The target was a BON domain-containing protein from Paraburkholderia, with the sequence: MNLRNKALTGVFAVLLSSSVLAQTAAPAAPTKEQVHAQMKADKAANKAFSKTVWQAVYKTKGLEDTDIAVFSEARTGKVILAGMIMDASQEQIAQDAAAKVPGVQSVTSKLTVYEAH

The starting binder was a nanobody (VHH), with the sequence: EVQLVESGGGVVQPGGSLRLSCAASGFTISRNNMYWYRQAAGIERELIARIGRSGSTRYVDSVKGRFTISRDNSENTMYLQMNSLRAEDTGLYYCAKFHANYDTRSTDLIWGQGTLVTVSS

Structure prediction before any mutation:
């Protein structure tokens, strides 16, 4: 029992993968500190990914006068474009620019055309 | 840090003129779309003019032909020339820019503190 548990716990030894094991212990639930650390890491990853997509959109010819915000989830590659464009044709241009960025899996547009009233 | 400081407000008679300034620091004004808003007492801020990165301009109908937005990139400053002022133009005038476009709530605008324009006889 202890040696089997140590061998399964010896996943830290990395090389015990092919043991013929009847069972492994379920991983412990993450602590409150581990959850908070993962949330912070996810926020940082999402911010970095959003910055990359935003830069690609910002540099795209034909989008100079738009105000486009990028929201994204790095784990899934989901991207949302929001904000104001100056004419309807710019929506497809923005979506295409975002879609070309490595890691982008989907692009959702919530862009609206600027209305001067 | 990003800062916008409006100036040039004052008291004028109907038909008069004022020139507002928006001094920008912490960013390059020519790389950003820039906005003028105004707020009359008891009313929400309304967009009145914008100048895009390309230099293109747009105005709401109530000020078109009377107000001119411009910028001086060497001074990192935006202007609003206001001519043929009317009592309805009375209010606080704010310059604004789009917030960081890849962060939480990045669709928000960053505002200055405003400059007061009073049009009265």
């Amino acid at each position: 029992m202890n040696l089997r548990n140590k061998a399964l716990t010896g996943v830290f030894a990395v090389l015990l993968s092919s043991s013929v094991l009847a069972q492994t212990a379920a991983p412990a639930a993450p602590t409150k500190e581990q959850v908070h650390a993962q949330m912070k890491a996810d926020k940082a990853a999402n911010k970095a990914f959003s910055k990359t997509v935003w830069q690609a959109v910002y540099k795209t010819k034909g989008l100079e006068d738009t105000d486009i915000a990028v929201f994204s989830e790095a784990r899934t590659g989901k991207v949302i474009l929001a904000g104001m464009i100056m004419d309807a044709s710019q929506e497809q241009i923005a979506q295409d620019a975002a879609a070309k960025v490595p890691g982008v899996q989907s692009v959702t547009s919530k862009l609206t055309v600027y209305e001067a009233h | 840090e990003v800062q916008l400081v409006e100036s040039g407000g004052g008291v004028v008679q109907p038909g008069g003129s004022l020139r507002l300034s928006c001094a920008a620091s912490g960013f390059t004004i020519s790389r950003n779309n820039m906005y003028w808003y105004r707020q009359a007492a008891g009313i929400e801020r309304e967009l009145i003019a914008r100048i895009g990165r390309s230099g293109s301009t747009r105005y709401v109908d109530s000020v078109k032909g009377r107000f001119t937005i411009s910028r001086d990139n060497s001074e990192n400053t935006m202007y609003l020339q206001m001519n043929s002022l009317r009592a309805e133009d009375t209010g606080l005038y704010y310059c604004a820019k789009f917030h960081a476009n890849y962060d939480t709530r990045s669709t928000d605008l960053i505002w200055g503190q405003g400059t007061l324009v009073t049009v009265s006889s």

In the final model, the site on the target comprised helix residues Trp54 and Tyr58, strand residues Ala69, Phe71 and Ala82, an acidic loop from Leu63 to Asp67, and further loop residues Gly83, Met84, Met86, Asp87, Tyr114 and Glu115. All structures and outcomes described here were computed, and none was measured experimentally. Numbering is sequential along each chain, and every substitution was made in the binder.

The first design changed arginine 50 to isoleucine and asparagine 101 to valine. In CDR2, Arg50 had formed a salt bridge with target Asp67; in CDR3, Asn101 had touched target Trp54. The pair was predicted to be tolerated, leaving the start as the running best. Ile50 lost the bridge but still lay against target Met86 and Tyr114, and Val101 added target Ala69, so nonpolar contact may have offset the loss.

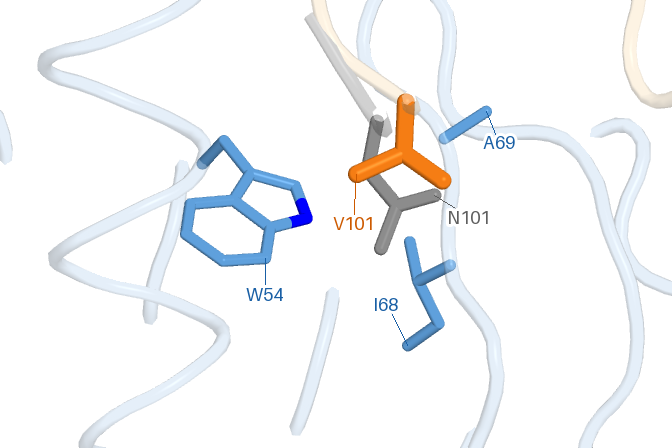
Asparagine 101 to valine near target Trp54, Ile68 and Ala69, with the old side chain gray, the new one orange and target residues blue. Here and below, any dashes link polar atoms that lie close in one sampled model; only those that persist from model to model count as bonds in the text.

The second design changed arginine 31 to lysine and tyrosine 35 to phenylalanine in CDR1, where they had hydrogen-bonded to target Tyr58 and Asp67, respectively. It scored level with the running best and was not kept. Lys31 preserved its bond, which came from the backbone, whereas Phe35 lacked the bonding hydroxyl, apparently at little cost.

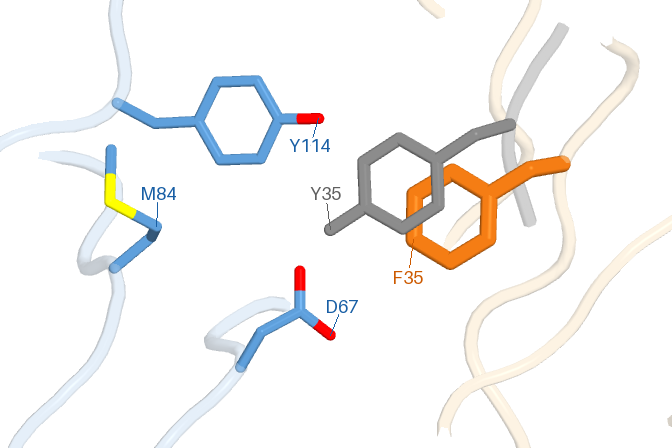
Tyrosine 35 to phenylalanine, with target Asp67, Met84 and Tyr114.

Next came arginine 58 to tyrosine and asparagine 101 to aspartate. Binder Arg58, in CDR2, had contacted target Met86 and Tyr114, and Asn101 target Trp54. The substitutions were predicted to be harmless but were not retained. The new tyrosine met target Ala116 instead, and Asp101 kept a backbone bond to target Val70, which requires no particular side chain.

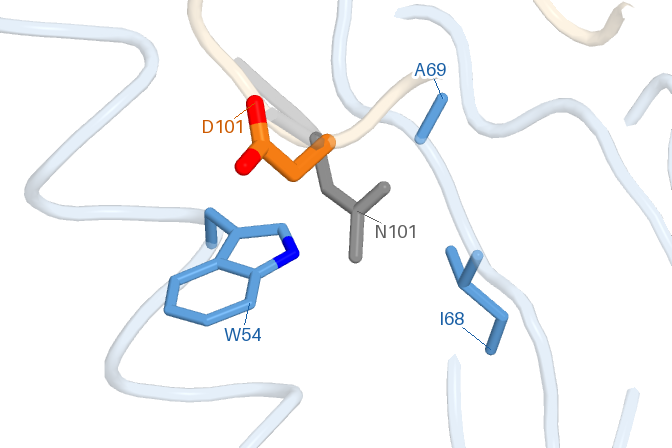
Asparagine 101 to aspartate, with target Trp54, Ile68 and Ala69.

The fourth design changed asparagine 33 to arginine and serine 106 to valine. Asn33 had hydrogen-bonded along target Asp65 to Asp67, while Ser106 only grazed the strand. The ranking was essentially unchanged, and the start remained the running best. In a shifted pose, Arg33 formed a salt bridge with target Asp67, perhaps balancing backbone bonds lost elsewhere.

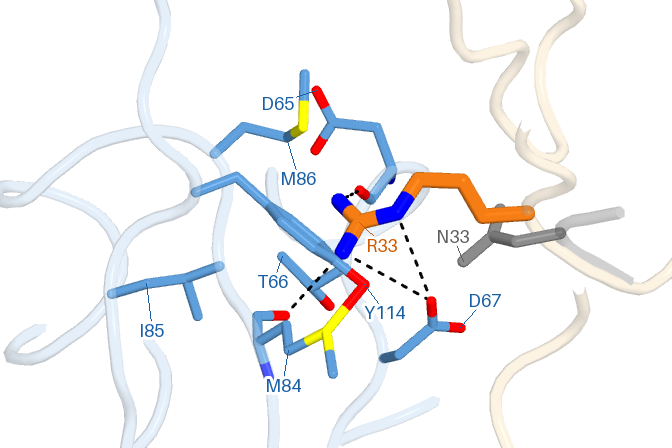
Asparagine 33 to arginine, with target Asp65 to Asp67, Met84 to Met86 and Tyr114.

The fifth design combined arginine 53 to phenylalanine with arginine 58 to serine. Arg53 had hydrogen-bonded to target Tyr58, Leu63 and Glu64, and Arg58 to the backbone of target Met86. The pair was predicted to destabilize the complex and was dropped. No reliable pose emerged, so the loss of those bonds is only a possible explanation.

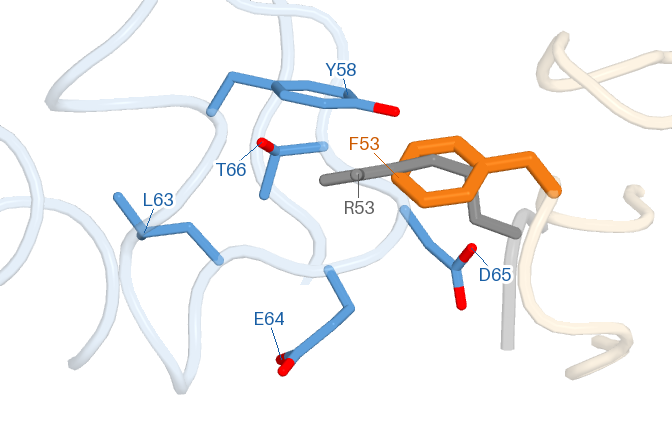
Arginine 53 to phenylalanine, with target Tyr58 and Leu63 to Thr66.

Tyrosine 35 to alanine and arginine 50 to lysine then altered two partners of target Asp67. This design ranked lower than the running best and could not be placed on the target with confidence. Each position had accepted another substitution, so removing the ring or disturbing both together may have been responsible.

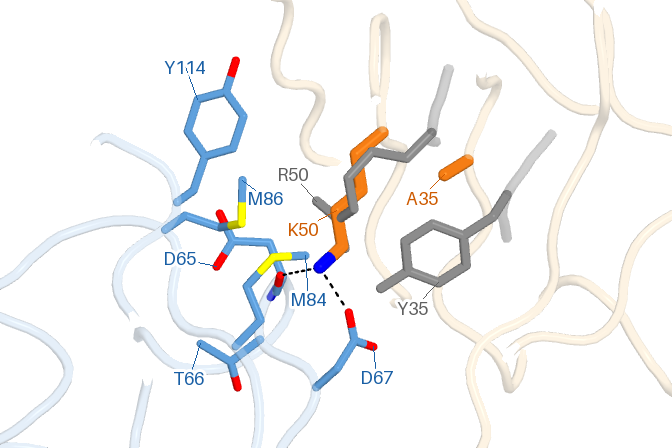
Arginine 50 to lysine and tyrosine 35 to alanine, with target Asp65, Asp67, Met86 and Tyr114.

The seventh design changed phenylalanine 98 to tyrosine and aspartate 103 to glutamate in CDR3. Phe98 had rested on target Asp67 and Ala69, while Asp103 brushed target Phe71. The pair was predicted to be tolerated, without displacing the running best. Tyr98 lay against target Asp67 and Met84, suggesting that either aromatic ring could serve, and Glu103 found no lasting partner.

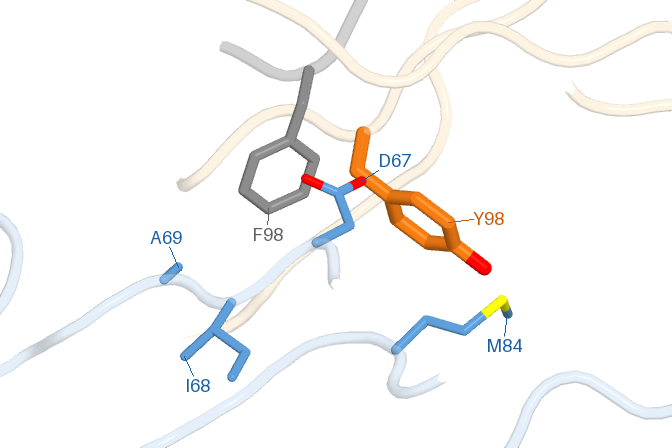
Phenylalanine 98 to tyrosine, with target Asp67, Ile68, Ala69 and Met84.

The eighth design changed asparagine 33 to serine and arginine 105 to phenylalanine. Asn33 had bonded to the acidic loop, whereas Arg105 scarcely reached target Phe71. The pair was predicted to stabilize the complex, and this became the running best. Ser33 kept a hydrogen bond to target Asp67, binder Phe105 and Tyr102 settled against target Phe71, and binder Asp103 paired with target Lys43. Aromatic packing plausibly contributed, although neither substitution was tested alone.

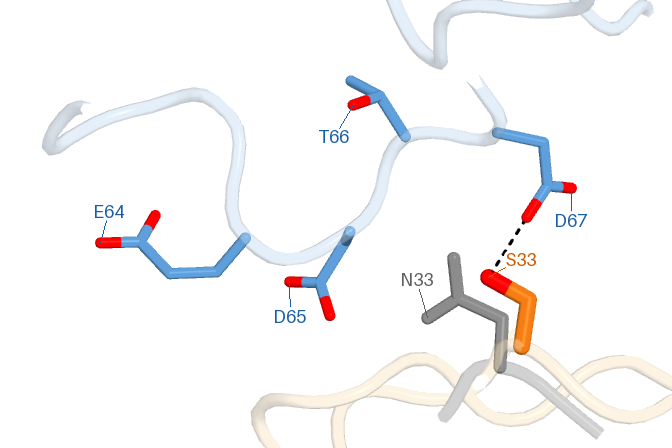
Asparagine 33 to serine, with target Glu64 to Asp67.

On this background came serine 33 to arginine, serine 56 to asparagine and serine 106 to isoleucine. Ser33 and Ser56 had hydrogen-bonded to target Asp67 and Asp65, respectively, and Ser106 had grazed target Phe71. The design scored far below the running best. Arg33 bridged to target Asp67 while binder Arg50 lost its own bridge, and binder positions 54 and 56 lost their bonds to target Asp65. Since Arg33 had been tolerated earlier, the cost probably depended on the accompanying changes.

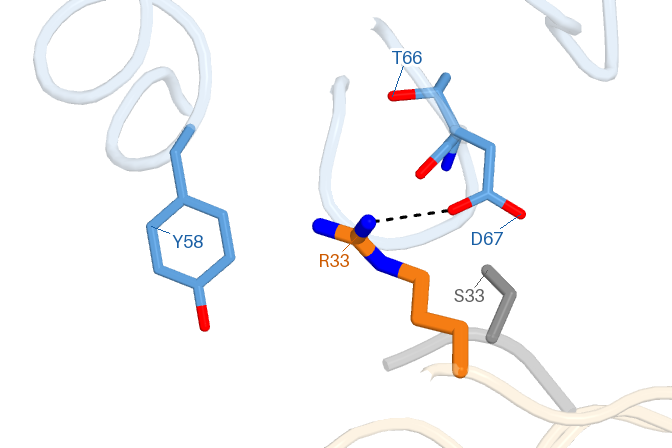
Serine 33 to arginine, with target Tyr58, Thr66 and Asp67.

The tenth design changed arginine 58 to glycine and aspartate 103 to asparagine, residues that had engaged target Met86 and Lys43, respectively. It was predicted to be harmful and was discarded. The pose moved and neither new residue held a steady contact, so either loss could have mattered.

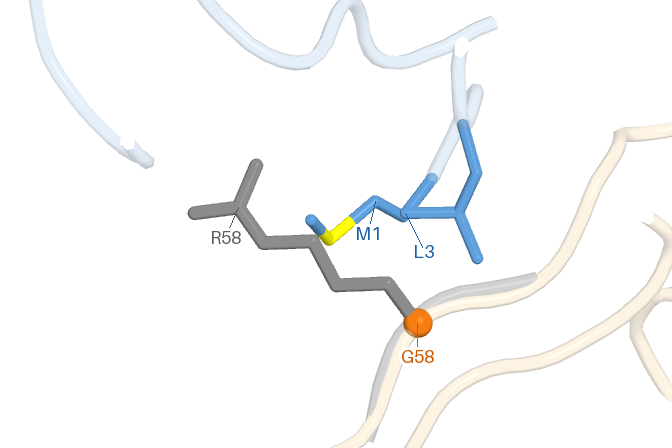
Arginine 58 to glycine, with target Met1 and Leu3 and the old binder superimposed on the new pose.

The eleventh design changed serine 54 to arginine, alanine 100 to valine and asparagine 101 to aspartate. Ser54 had hydrogen-bonded to target Asp65, while the other two only skimmed the strand. It ranked higher and became the running best. In a shifted pose, binder Arg54 lay along target Tyr58 and Glu64 and bonded to the target backbone at Tyr58 and Leu63, while binder Arg53 moved onto target Trp54. Val100 covered target Ala69 and Phe71, and Asp101 stayed peripheral. Both arginine's reach toward backbone carbonyls and valine's added nonpolar surface may have helped.

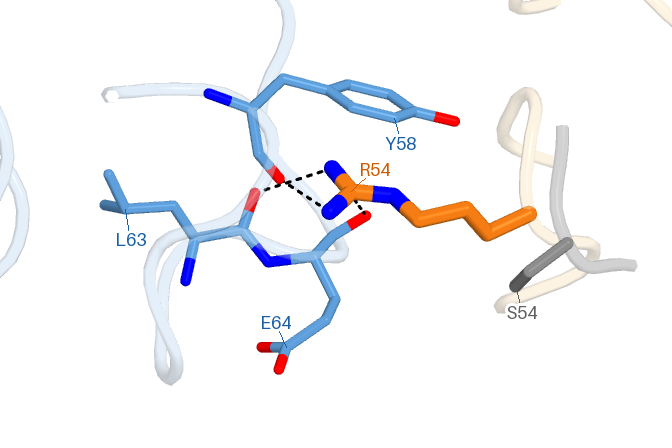
Serine 54 to arginine, with target Tyr58, Leu63 and Glu64 and the old binder superimposed on the new pose.

Arginine 54 to serine was then paired with phenylalanine 105 to isoleucine. Arg54 had spanned target Tyr58, Leu63 and Glu64, and Phe105 had rested on target Phe71. The design scored below the running best. Ile105 preserved that packing, but the pose shifted and Ser54 hardly reached target Glu64, pointing to the missing arginine as the likelier cause.

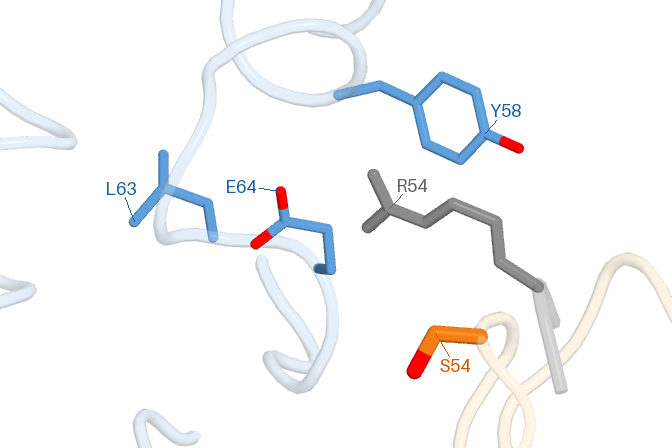
Arginine 54 to serine, with target Tyr58, Leu63 and Glu64.

The thirteenth design changed arginine 54 to serine, valine 100 to alanine and phenylalanine 105 to leucine. The arginine had contacted the helix and acidic loop, and the other two target Phe71. The set was predicted to be damaging and was not kept. As the pose shifted, Ser54 bonded to target Asp65 again and Leu105 stayed on target Phe71, but Ala100 made little contact. The shorter side chains at 54 and 100 probably undid the earlier gain.

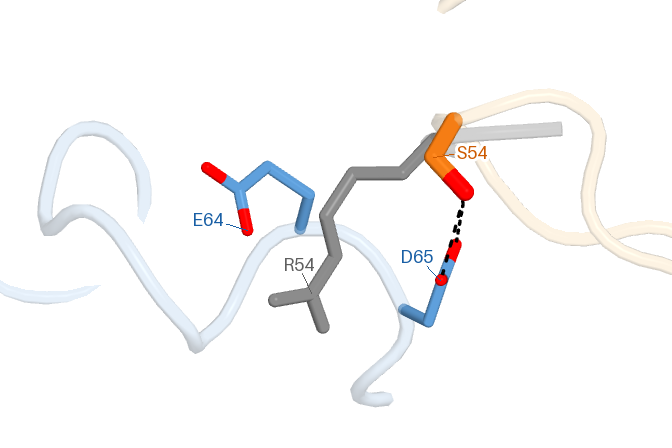
Arginine 54 to serine, with target Glu64 and Asp65 and the old binder superimposed on the new pose.

Next, serine 33 to histidine and valine 100 to tryptophan replaced one partner of target Asp67 and another of target Ala69 and Phe71. The design ranked lower than the running best. His33 lay against the acidic loop and Trp100 additionally reached target Trp54, but binder Arg50 lost its salt bridge to target Asp67. The added bulk may have pushed the binder into a less favorable pose.

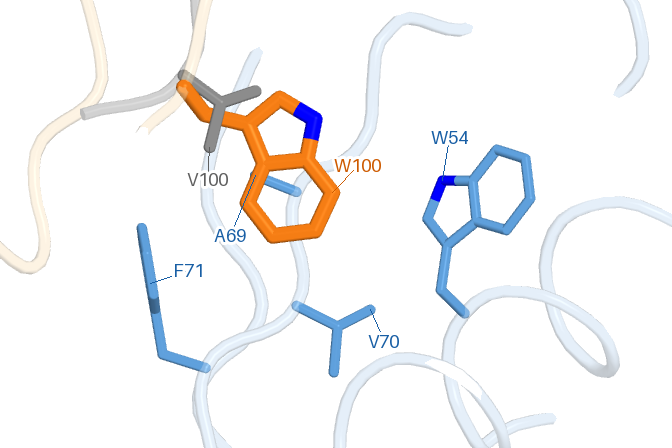
Valine 100 to tryptophan, with target Trp54, Ala69, Val70 and Phe71.

The fifteenth design changed aspartate 103 to asparagine and phenylalanine 105 to isoleucine. Asp103 by now had no steady partner, and Phe105 lay on target Phe71. The pair was predicted to be harmless, and the running best stood. Asn103 remained free and Ile105 maintained the packing, suggesting that a hydrophobic side chain sufficed there without a ring.

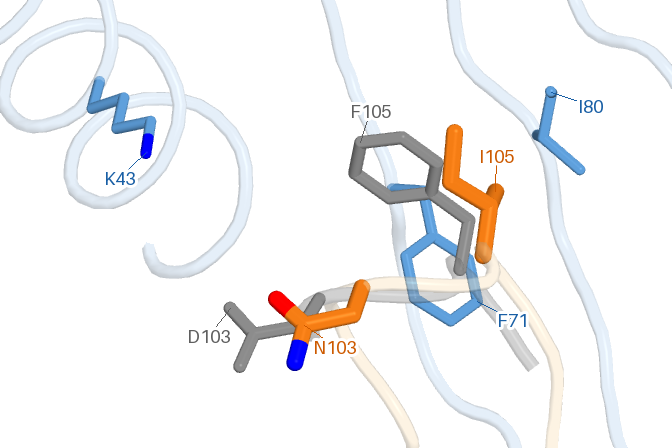
Phenylalanine 105 to isoleucine and aspartate 103 to asparagine, with target Lys43, Phe71 and Ile80.

The sixteenth design changed arginine 58 to tyrosine and phenylalanine 98 to lysine. Arg58 had formed a salt bridge with target Asp65, and Phe98 had covered target Asp67 and Gly83. The pair was predicted to destabilize the complex severely, gave no trustworthy pose and was dropped. Tyrosine had been tolerated at binder position 58, which casts suspicion on Lys98, although that earlier design predated the salt bridge.

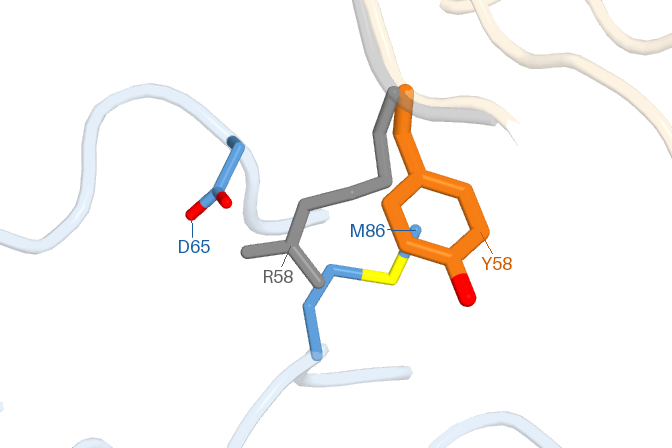
Arginine 58 to tyrosine, with target Asp65 and Met86 and the variant superimposed on the earlier pose.

Serine 56 to isoleucine and aspartate 101 to tryptophan followed. Ser56 had bonded to the backbone of target Glu64, and Asp101 had brushed target Phe71. The pair was predicted to be advantageous and was carried forward. Ile56 lay against target Glu64, while Trp101 remained marginal. Added packing or the removal of a negative charge facing an acidic target may have helped, but the contacts do not clearly explain the gain.

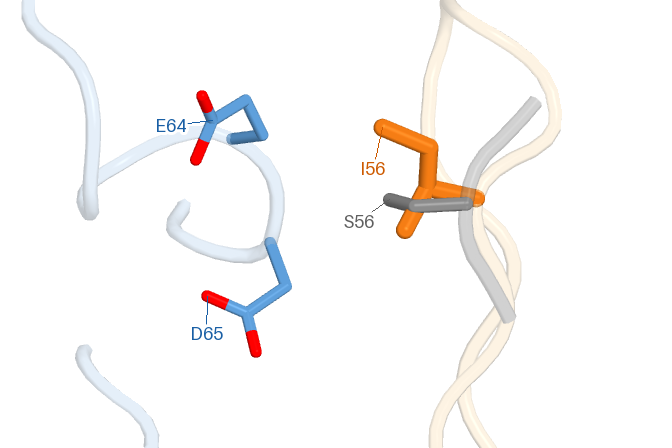
Serine 56 to isoleucine, with target Glu64 and Asp65.

The eighteenth design changed phenylalanine 98 to aspartate and threonine 107 to valine. Phe98 had covered target Asp67, Gly83 and Met84, and Thr107 target Ala82 and Gly83. It ranked far lower than the running best. In the altered pose, Asp98 sat close to target Asp67 and Val107 had no steady contact, so charge repulsion probably compounded the lost packing.

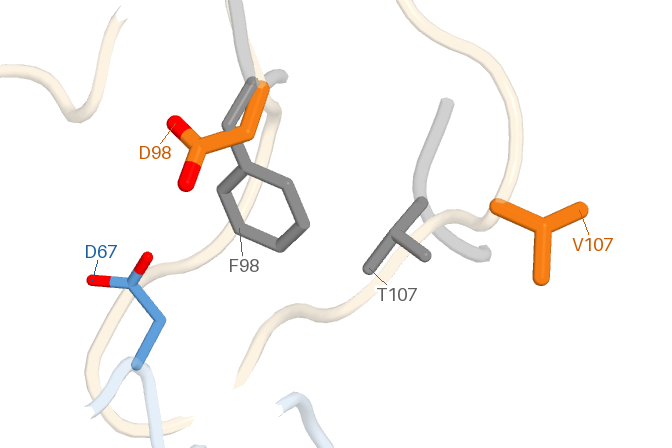
Threonine 107 to valine and phenylalanine 98 to aspartate, with target Asp67 and the old binder superimposed on the new pose.

The seventeenth design was therefore the best overall and ranked far higher than the start, with a moderately confident predicted interface. It carried the new residues Ser33, Arg54, Ile56, Val100, Trp101 and Phe105 in the sequence: EVQLVESGGGVVQPGGSLRLSCAASGFTISRNSMYWYRQAAGIERELIARIGRRGITRYVDSVKGRFTISRDNSENTMYLQMNSLRAEDTGLYYCAKFHVWYDTFSTDLIWGQGTLVTVSS

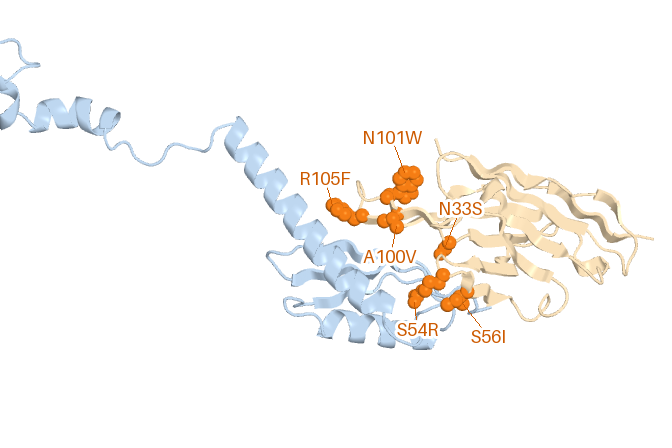
The final complex, with the target pale blue, the binder pale orange and side chains that differ from the start as orange spheres.

For this target, the predictions favored a binder that met the acidic loop with positive charge and hydrogen-bond donors. Binder Ser33, Tyr35 and Arg50 converged on target Asp67, although the bonds from the latter two were dispensable in early designs. Binder Arg58 bridged target Asp65, Asp87 and Glu115, while the long Arg54 reached target Tyr58 and joined Ile56 against target Glu64.

Elsewhere the predictions favored nonpolar packing: an aromatic ring at binder position 98 beside target Gly83 and Met84, and a compact valine at 100 with a hydrophobic residue at 105 against target Phe71. Framework Tyr37 and Leu47 covered target Tyr114, and binder position 101 accepted varied side chains. The predictions most strongly disfavored designs with a charge at binder position 98, and also those with very small residues at 54 or 58, bulky rings at both 33 and 100, or Arg53 or the Tyr35 ring removed. Because substitutions always came in groups, these preferences for single positions remain inferences.